# Designing a nanobody against a Burkholderia GST N-terminal domain protein

A binder at this site has to pair with charged and polar groups that water already satisfies well, while finding enough nonpolar surface to rest on. The target, a GST N-terminal domain-containing protein from Burkholderia sp. lig30, presents that problem across helices, strands and loops. All structures and outcomes here were computed, and none was tested in the laboratory.

Target sequence: MLIKALRVGLGQLILLSDAVSRPRPQRRGAQGQANVEKEAARLSLYQFHSCPFCVKTRRALHRLNVPMTLHDAKNDPIARDRLLAGGGKIKVPCLHIQEEGQSRWLYESNAIIAYLEQRFAGIA

Starting nanobody: QVQLQESGGGLVQAGGSLRLSCAVSGITISRYDMYWYRQAPGKQRELVAIIWLNGNTFYADSAKGRFTISRDNTKNTVYLQMDNLKPEDTAVYYCNAEIGRGDYWGQGTQVTVSS

Computed backbone of the complex, before any changes:
């Protein structure tokens, strides 16, 4: 009870801090943003809403101005089953990448953010 | 727009077989993982099978050894071969693709297995 209440309270503080301090999104020309949307259609993020590493990852998506489907692996059993089947474990954040004849399940927020920056930061 | 259309369902005796098809338009299925789900009355929709982009497959425990997922990229169609059917396989079967801006689902096809 007490440990769960502390965890929920910390999650709420993290969400509030994120809401008031979000970085400015990257701006692109219409063609550049269309290219981002096309590339992003084959990605999705499995996450928990209040997880600090997931918030960190969503902040990077916002900054990079990448629209992406967010799957609630905590409360959505379809999302949870996919994450377990594809990635092998219920651990978040996890980026599902459908590209180049492969389905990849990339764990760890820093690795995910590095991938997103490599793929999207240079698109104008 | 993306459209998924399931077919091939019907009534079958226990021990029988059915082949479900999912015809897809609006995307090229060779670029996406493809899924089969099912939903029995009063139950949650559950994963049955996956075919990943590299051709590897996954089956839920209830389907292993009896069901086979496949795709034909030239027809843009996904299949679910269901053998040795049991009454507990009775459900609406749904085809699904995960596309980053949202999931796409078919309307479903009813499979009814009589004892």
């Amino acid at each position: 009870m007490l440990i769960k209440a502390l965890r929920v309270g910390l999650g709420q503080l993290i969400l509030l801090s994120d809401a008031v301090s979000r970085p400015r999104p990257q701006r692109r020309g219409a063609q550049g943003q269309a290219n981002v949307e096309k590339e992003a259609a084959r990605l999705s993020l499995y996450q928990f809403h209040s997880c600090p590493f997931c918030v960190k990852t969503r902040r990077a998506l916002h900054r990079l101005n990448v629209p992406m489907t967010l799957h609630d692996a905590k409360n959505d059993p379809i999302a949870r089953d996919r994450l377990l089947a594809g990635g092998g474990k219920i651990k978040v954040p996890c980026l599902h990448i459908q590209e180049e004849g492969q389905s990849r399940w990339l764990y760890e927020s820093n690795a995910i953010i590095a991938y997103l920056e490599q793929r999207f930061a240079g698109i104008a | 727009q993306v459209q998924l259309q399931e077919s091939g369902g019907g009534l079958v005796q226990a021990g029988g077989s059915l082949r479900l098809s999912c015809a897809v338009s609006g995307i090229t299925i060779s670029r996406y993982d493809m899924y089969w789900y099912r939903q029995a009355p009063g139950k949650q929709r559950e994963l049955v099978a996956i075919i990943w982009l590299n051709g590897n497959t996954f089956y839920a425990d209830s389907a292993k050894g009896r069901f086979t997922i496949s795709r034909d990229n030239t027809k843009n169609t996904v299949y679910l071969q269901m053998d040795n059917l049991k009454p507990e396989d009775t459900a609406v079967y749904y085809c699904n693709a995960e596309i980053g801006r949202g999931d796409y689902w078919g309307q479903g096809t009813q499979v009814t297995v009589s004892s």

Residues are numbered sequentially along each chain, not by an antibody scheme. Each trial was made on, and compared with, the best design so far.

## Trial 1: W52F

The binder's Trp52, in CDR2, lay against the target's Ala85 and Gly86. With phenylalanine there, predicted binding was unchanged, and tryptophan stayed. The smaller ring touched the target's Gly86 and Ser103, suggesting that either aromatic can cover this patch.

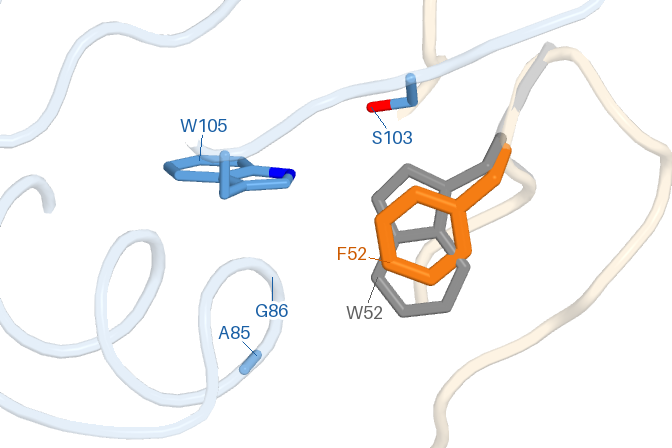
W52F beside the target's Ala85, Gly86, Ser103 and Trp105, with the old side chain gray, the new one orange and target residues blue. Dashes in these pictures mark polar contacts in a single prediction; the description keeps to bonds found in a majority of the models.

## Trial 2: Y32Q and D33Y

In CDR1, Tyr32 rested on the target's Arg42, while Asp33 hydrogen-bonded to the target's His96 and Ser103 and met Gln98 through packing and a backbone hydrogen bond. Replacing them with glutamine and tyrosine greatly reduced predicted binding, and the pair was dropped. The model could not place this variant reliably, and either change could have been responsible.

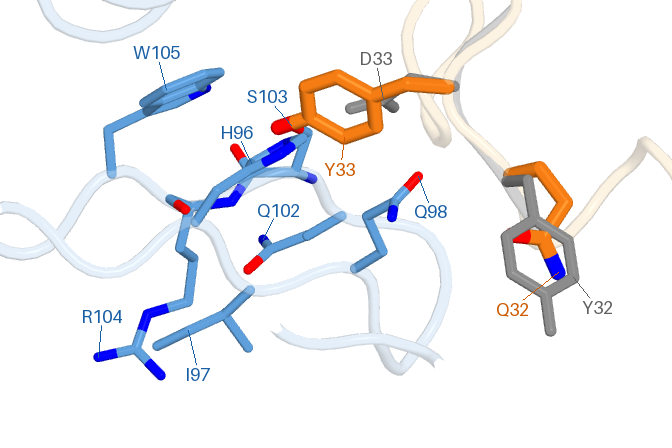
Y32Q and D33Y laid onto the earlier design's pose, near the target's His96, Gln98 and Ser103.

## Trial 3: N96S and G100K

Both changes fell in CDR3, where Asn96 hydrogen-bonded to the target's Arg82 and Gly100 made backbone hydrogen bonds with the target's Ala41 and Thr69. Predicted binding was reduced, so neither was kept. Serine still bonded to Arg82, but lysine only grazed glycine's former partners, and the binder's Glu98 lost its salt bridge to Arg82. A side chain at position 100 may hinder close backbone pairing, although that change was not isolated.

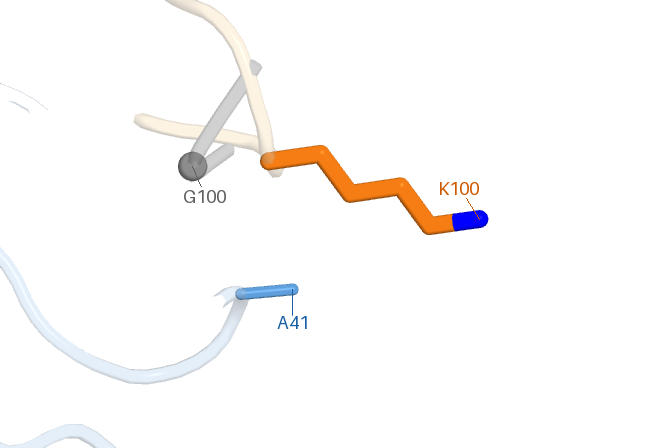
G100K near the target's Ala41, with the old binder laid onto the new pose.

## Trial 4: D33Y

This time tyrosine alone replaced the binder's Asp33, the partner of the target's His96, Gln98 and Ser103. The result was a large reduction in predicted binding, and aspartate stayed. No dependable pose emerged. A bulky ring probably cannot reproduce the short carboxylate's hydrogen bonds, and this change would have sufficed to explain trial 2.

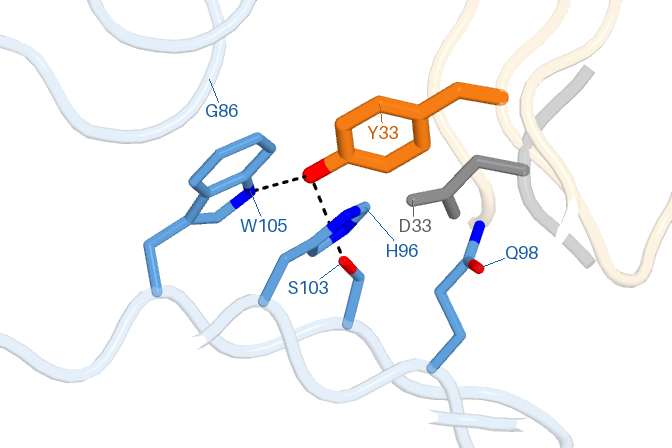
D33Y among the target's His96, Gln98, Ser103 and Trp105.

## Trial 5: D103F

Asp103, in CDR3, formed a salt bridge with the target's Arg82. Phenylalanine in its place reduced predicted binding and was not adopted. The ring packed against the target's His71, Ile78 and Arg82, but this apparently did not repay the lost charge pair.

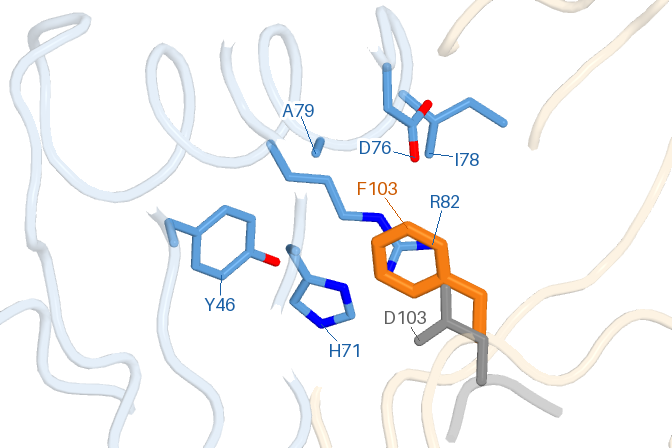
D103F near the target's His71, Ile78 and Arg82.

## Trial 6: Y32L

Leucine replaced the binder's Tyr32, which lay against the target's Arg42. Predicted binding was sharply reduced, and tyrosine was retained. With no trustworthy pose, the cause is uncertain. The aromatic ring may suit arginine's flat guanidinium group or support the shape of CDR1 in a way that leucine cannot.

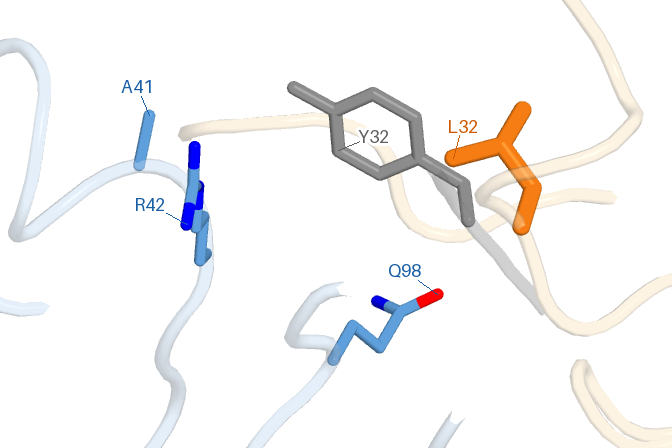
Y32L beside the target's Ala41, Arg42 and Gln98.

## Trial 7: D33P and L53P

Prolines replaced Asp33, with its bonds to the target's His96, Gln98 and Ser103, and CDR2's Leu53, which packed against the target's Gln98, Gly101 and Gln102. The pair greatly reduced predicted binding and was discarded. The binder's position became uncertain. Proline lacks both a carboxylate and a backbone NH, and it restricts loop shape, so either change could have done harm.

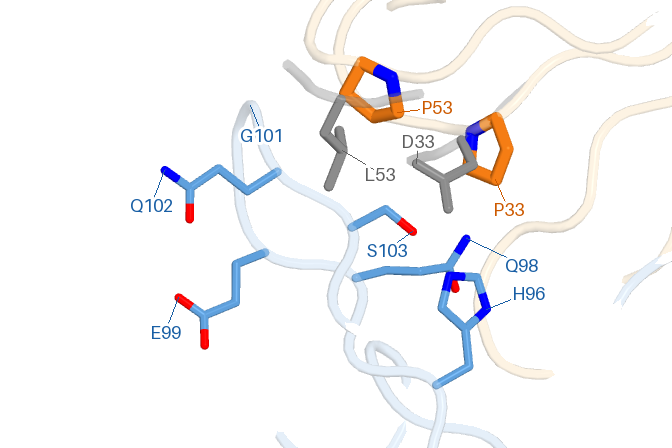
D33P and L53P near the target's His96, Gln98, Gly101, Gln102 and Ser103.

## Trial 8: I99T

Ile99, in CDR3, only brushed the target's Ala41 and Thr69. Threonine improved predicted binding, and this variant became the best design so far. Its own contacts stayed light, extending to the target's Leu43, Ser44 and Gln98. The binder's Glu98 gained packing against the target's Arg82, and the binder's Arg101 settled against the target's Ala41 while losing its salt bridge to Glu37. The smaller, more polar side chain may have let the loop seat more closely.

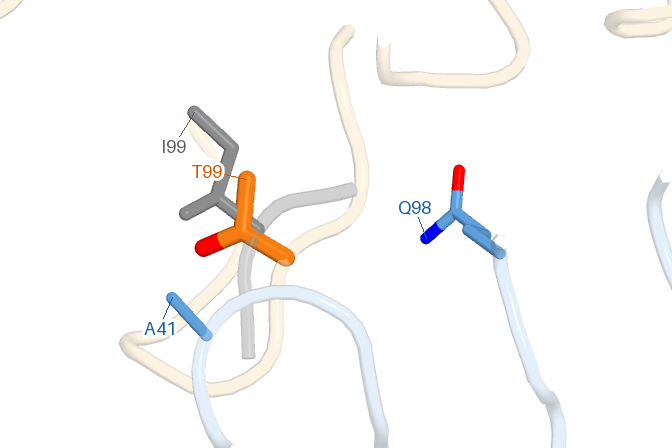
I99T near the target's Ala41 and Gln98.

## Trial 9: R31G

Arg31, in CDR1, placed a positive charge close to the target's Arg42. Changing it to glycine left predicted binding essentially unchanged, so arginine remained. Glycine removed the like-charge pairing and made a backbone hydrogen bond to Arg42. The repulsion was perhaps mild, or offset by other contributions from the long side chain.

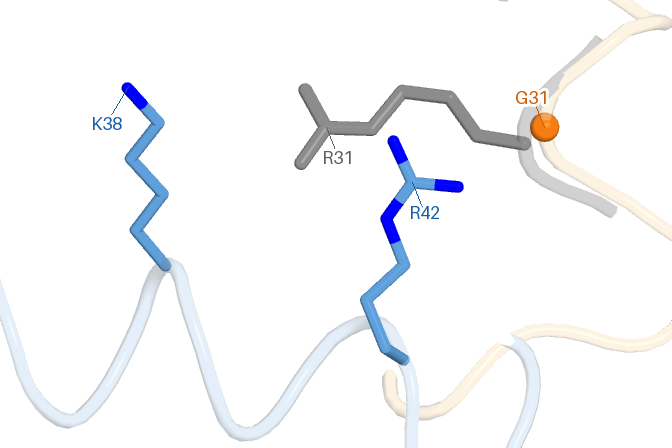
R31G beside the target's Lys38 and Arg42.

## Trial 10: D33Y and F58Y

Tyrosine replaced both Asp33, still bonded to the target's His96, Gln98 and Ser103, and CDR2's Phe58, which rested on the target's Ala85. Predicted binding was again greatly reduced, and the variant was set aside. It had no reliable pose. Because D33Y alone had done the same, little could be learned about position 58.

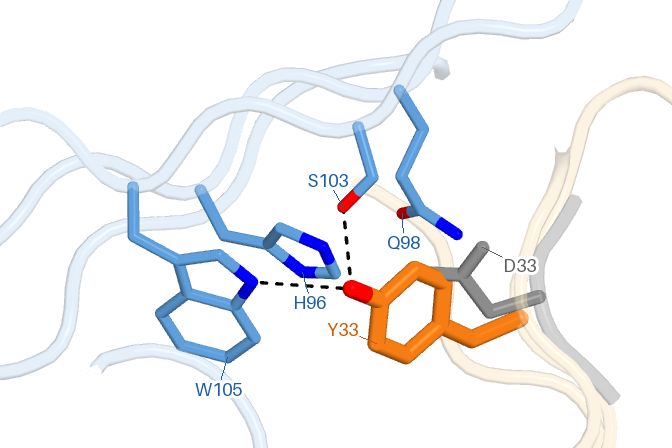
D33Y with the target's His96, Gln98, Ser103 and Trp105.

## Trial 11: N96E

The binder's Asn96, hydrogen-bonded to the target's Arg82, became glutamate. This reduced predicted binding, and asparagine was kept. Glutamate did form a salt bridge with Arg82, so the contacts alone do not explain the loss. The binder's Glu98 and Asp103 already paired with that arginine, and another acid may have crowded like charges together.

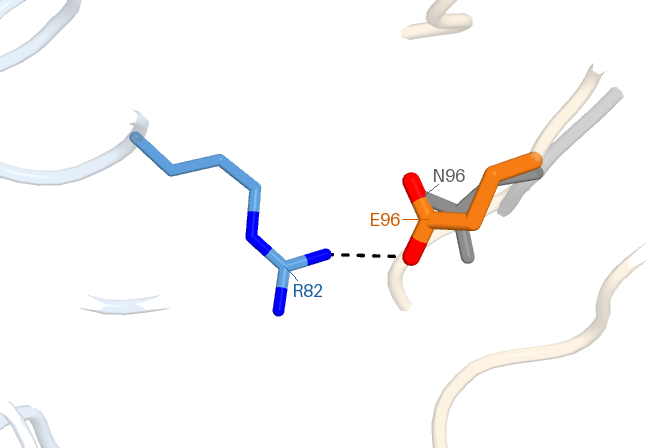
N96E next to the target's Arg82.

## Trial 12: Y32D and G100A

The binder's Tyr32 now touched the target's Ala41, Arg42 and Gln98 only lightly, while Gly100 made backbone hydrogen bonds with the target's Ala41, Leu43 and Thr69. With aspartate and alanine in their places, predicted binding was heavily reduced, and neither went forward. The model found no convincing arrangement. Losing the ring or crowding the backbone would each fit earlier trials, but their effects could not be separated.

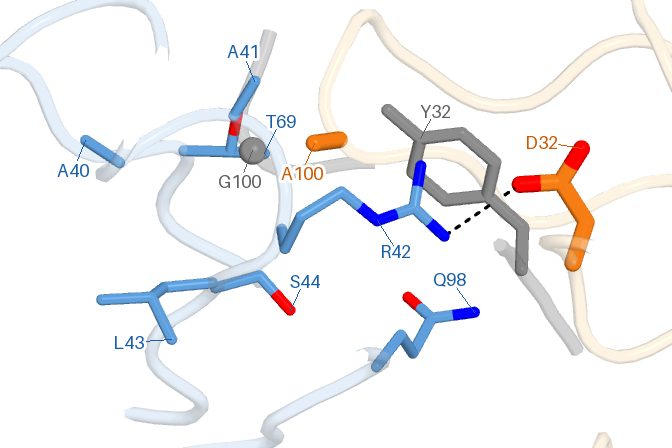
Y32D and G100A near the target's Ala41, Arg42, Leu43, Thr69 and Gln98.

## Trial 13: D103R

Arginine reversed the charge of the binder's Asp103, a salt-bridge partner of the target's Arg82. A large reduction in predicted binding followed, and aspartate stayed. The new side chain paired with the target's Asp76 and packed against Ile78, but brought positive charge close to Arg82. Together with trial 5, this suggests that losing the acid is costly and adding repulsion more so.

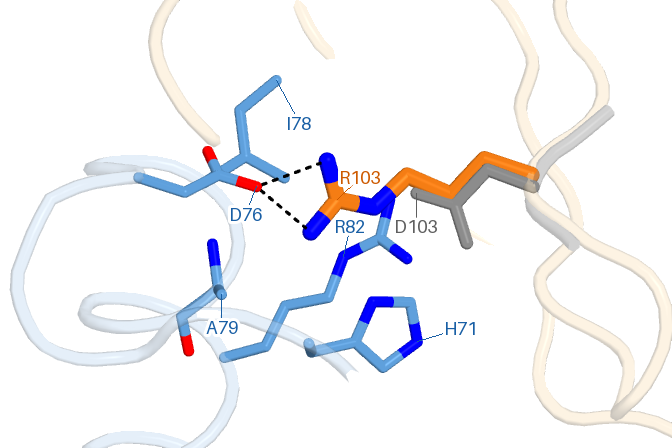
D103R among the target's Asp76, Ile78 and Arg82.

## Trial 14: N96Y and G102D

In CDR3, Asn96 bonded to the target's Arg82, and Gly102 made a backbone hydrogen bond with the target's Thr69. Tyrosine and aspartate together reduced predicted binding markedly and were dropped. Both bonds survived, and tyrosine also packed against Arg82, but that arginine lost its salt bridge to the binder's Asp103 and its packing with the binder's Glu98. The ring may have disturbed these partners, though the added acid could share the blame.

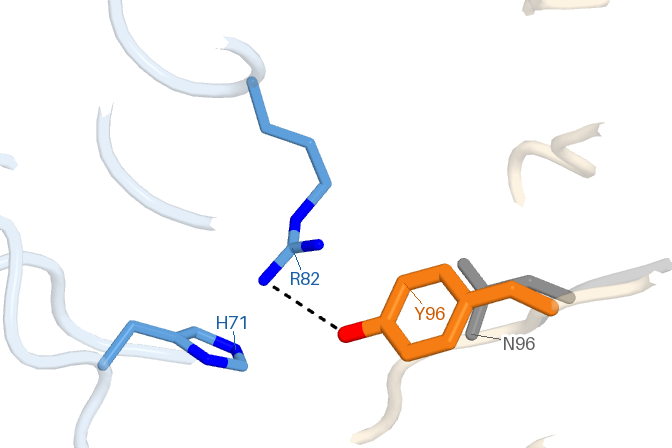
N96Y beside the target's His71 and Arg82.

## Trial 15: L53I and F58Y

In CDR2, Leu53 lay against the target's Gln98, Gly101 and Gln102, and Phe58 against the target's Ala85. Predicted binding improved with isoleucine and tyrosine, making this the best design so far. Isoleucine kept leucine's contacts and also reached the target's Ser103, while tyrosine stayed on Ala85. A closer fit at position 53 is plausible, but neither change was tried alone.

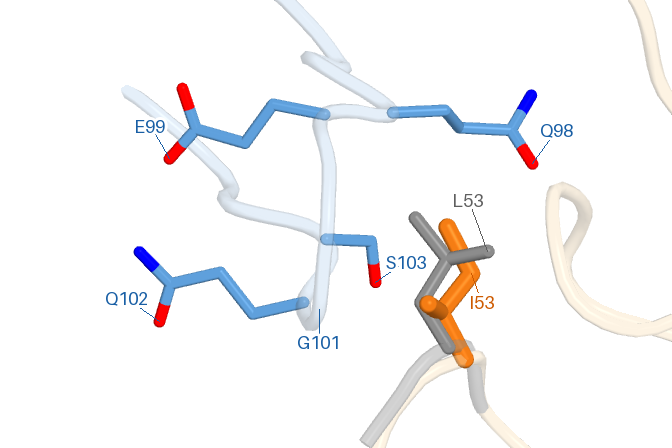
L53I against the target's Gln98, Gly101, Gln102 and Ser103.

## Trial 16: Y58T and G102A

Threonine replaced the binder's Tyr58, which rested on the target's Ala85, and alanine replaced Gly102, which had a backbone bond to the target's Thr69. Predicted binding was about unchanged, and the pair was not carried forward. Threonine made no lasting target contact, and alanine only skimmed Thr69. New contacts may have compensated: the binder's Trp52 met the target's Trp105, and the binder's Arg101 made a backbone hydrogen bond with Thr69.

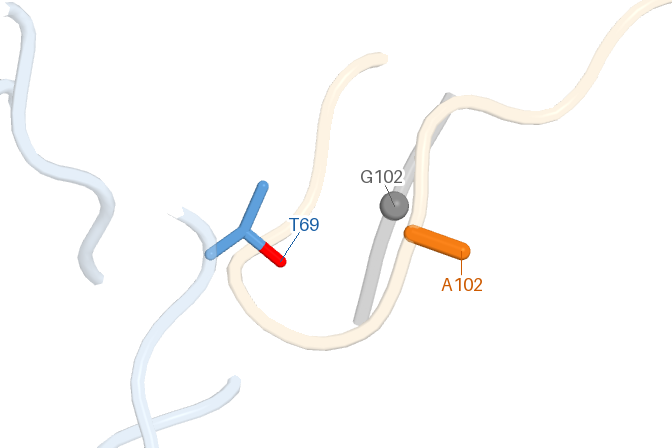
G102A near the target's Thr69.

## The final design

The best design overall came from trial 15 and carried L53I, F58Y and I99T. Its predicted binding was greatly improved over the start, and its interface was modelled with confidence.

Final sequence: QVQLQESGGGLVQAGGSLRLSCAVSGITISRYDMYWYRQAPGKQRELVAIIWINGNTYYADSAKGRFTISRDNTKNTVYLQMDNLKPEDTAVYYCNAETGRGDYWGQGTQVTVSS

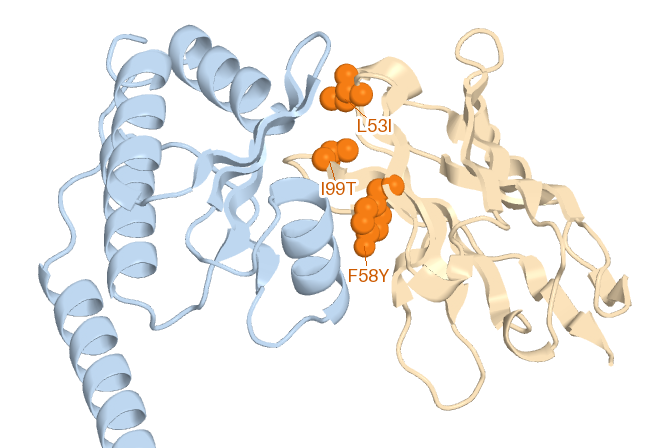
The final complex, with the target pale blue, the binder pale orange, and the side chains that differ from the start, from L53I, F58Y and I99T, as orange spheres.

## What this target wants from a binder

The predictions favored a carefully fitted polar core. The target's Arg82 was well served by acids at binder positions 98 and 103, a neutral asparagine at 96, and the binder's Tyr35 and Tyr37. The binder's Glu98, never varied, also hydrogen-bonded to the target's Ser44, Tyr46, His71 and His96. Position 33 favored aspartate facing the target's His96 and Ser103, and position 32 favored tyrosine. In CDR3, threonine at 99 and probably glycine at 100 suited the close approach to the target's Ala41 and Thr69.

Around this core, the predictions supported an aromatic at binder position 52 and the pairing of Ile53 with Tyr58, while the framework's Tyr37 and Trp105 covered the target's Ile78. Positions 31, 58 and 102 appeared more tolerant, although the last two were tolerated only as part of paired changes. The predictions argued against bulk at 33, leucine at 32, another acid at 96, and a hydrophobic or positive residue at 103. New packing or a new salt bridge did not help when it came at the expense of the existing arrangement around the target's Arg82.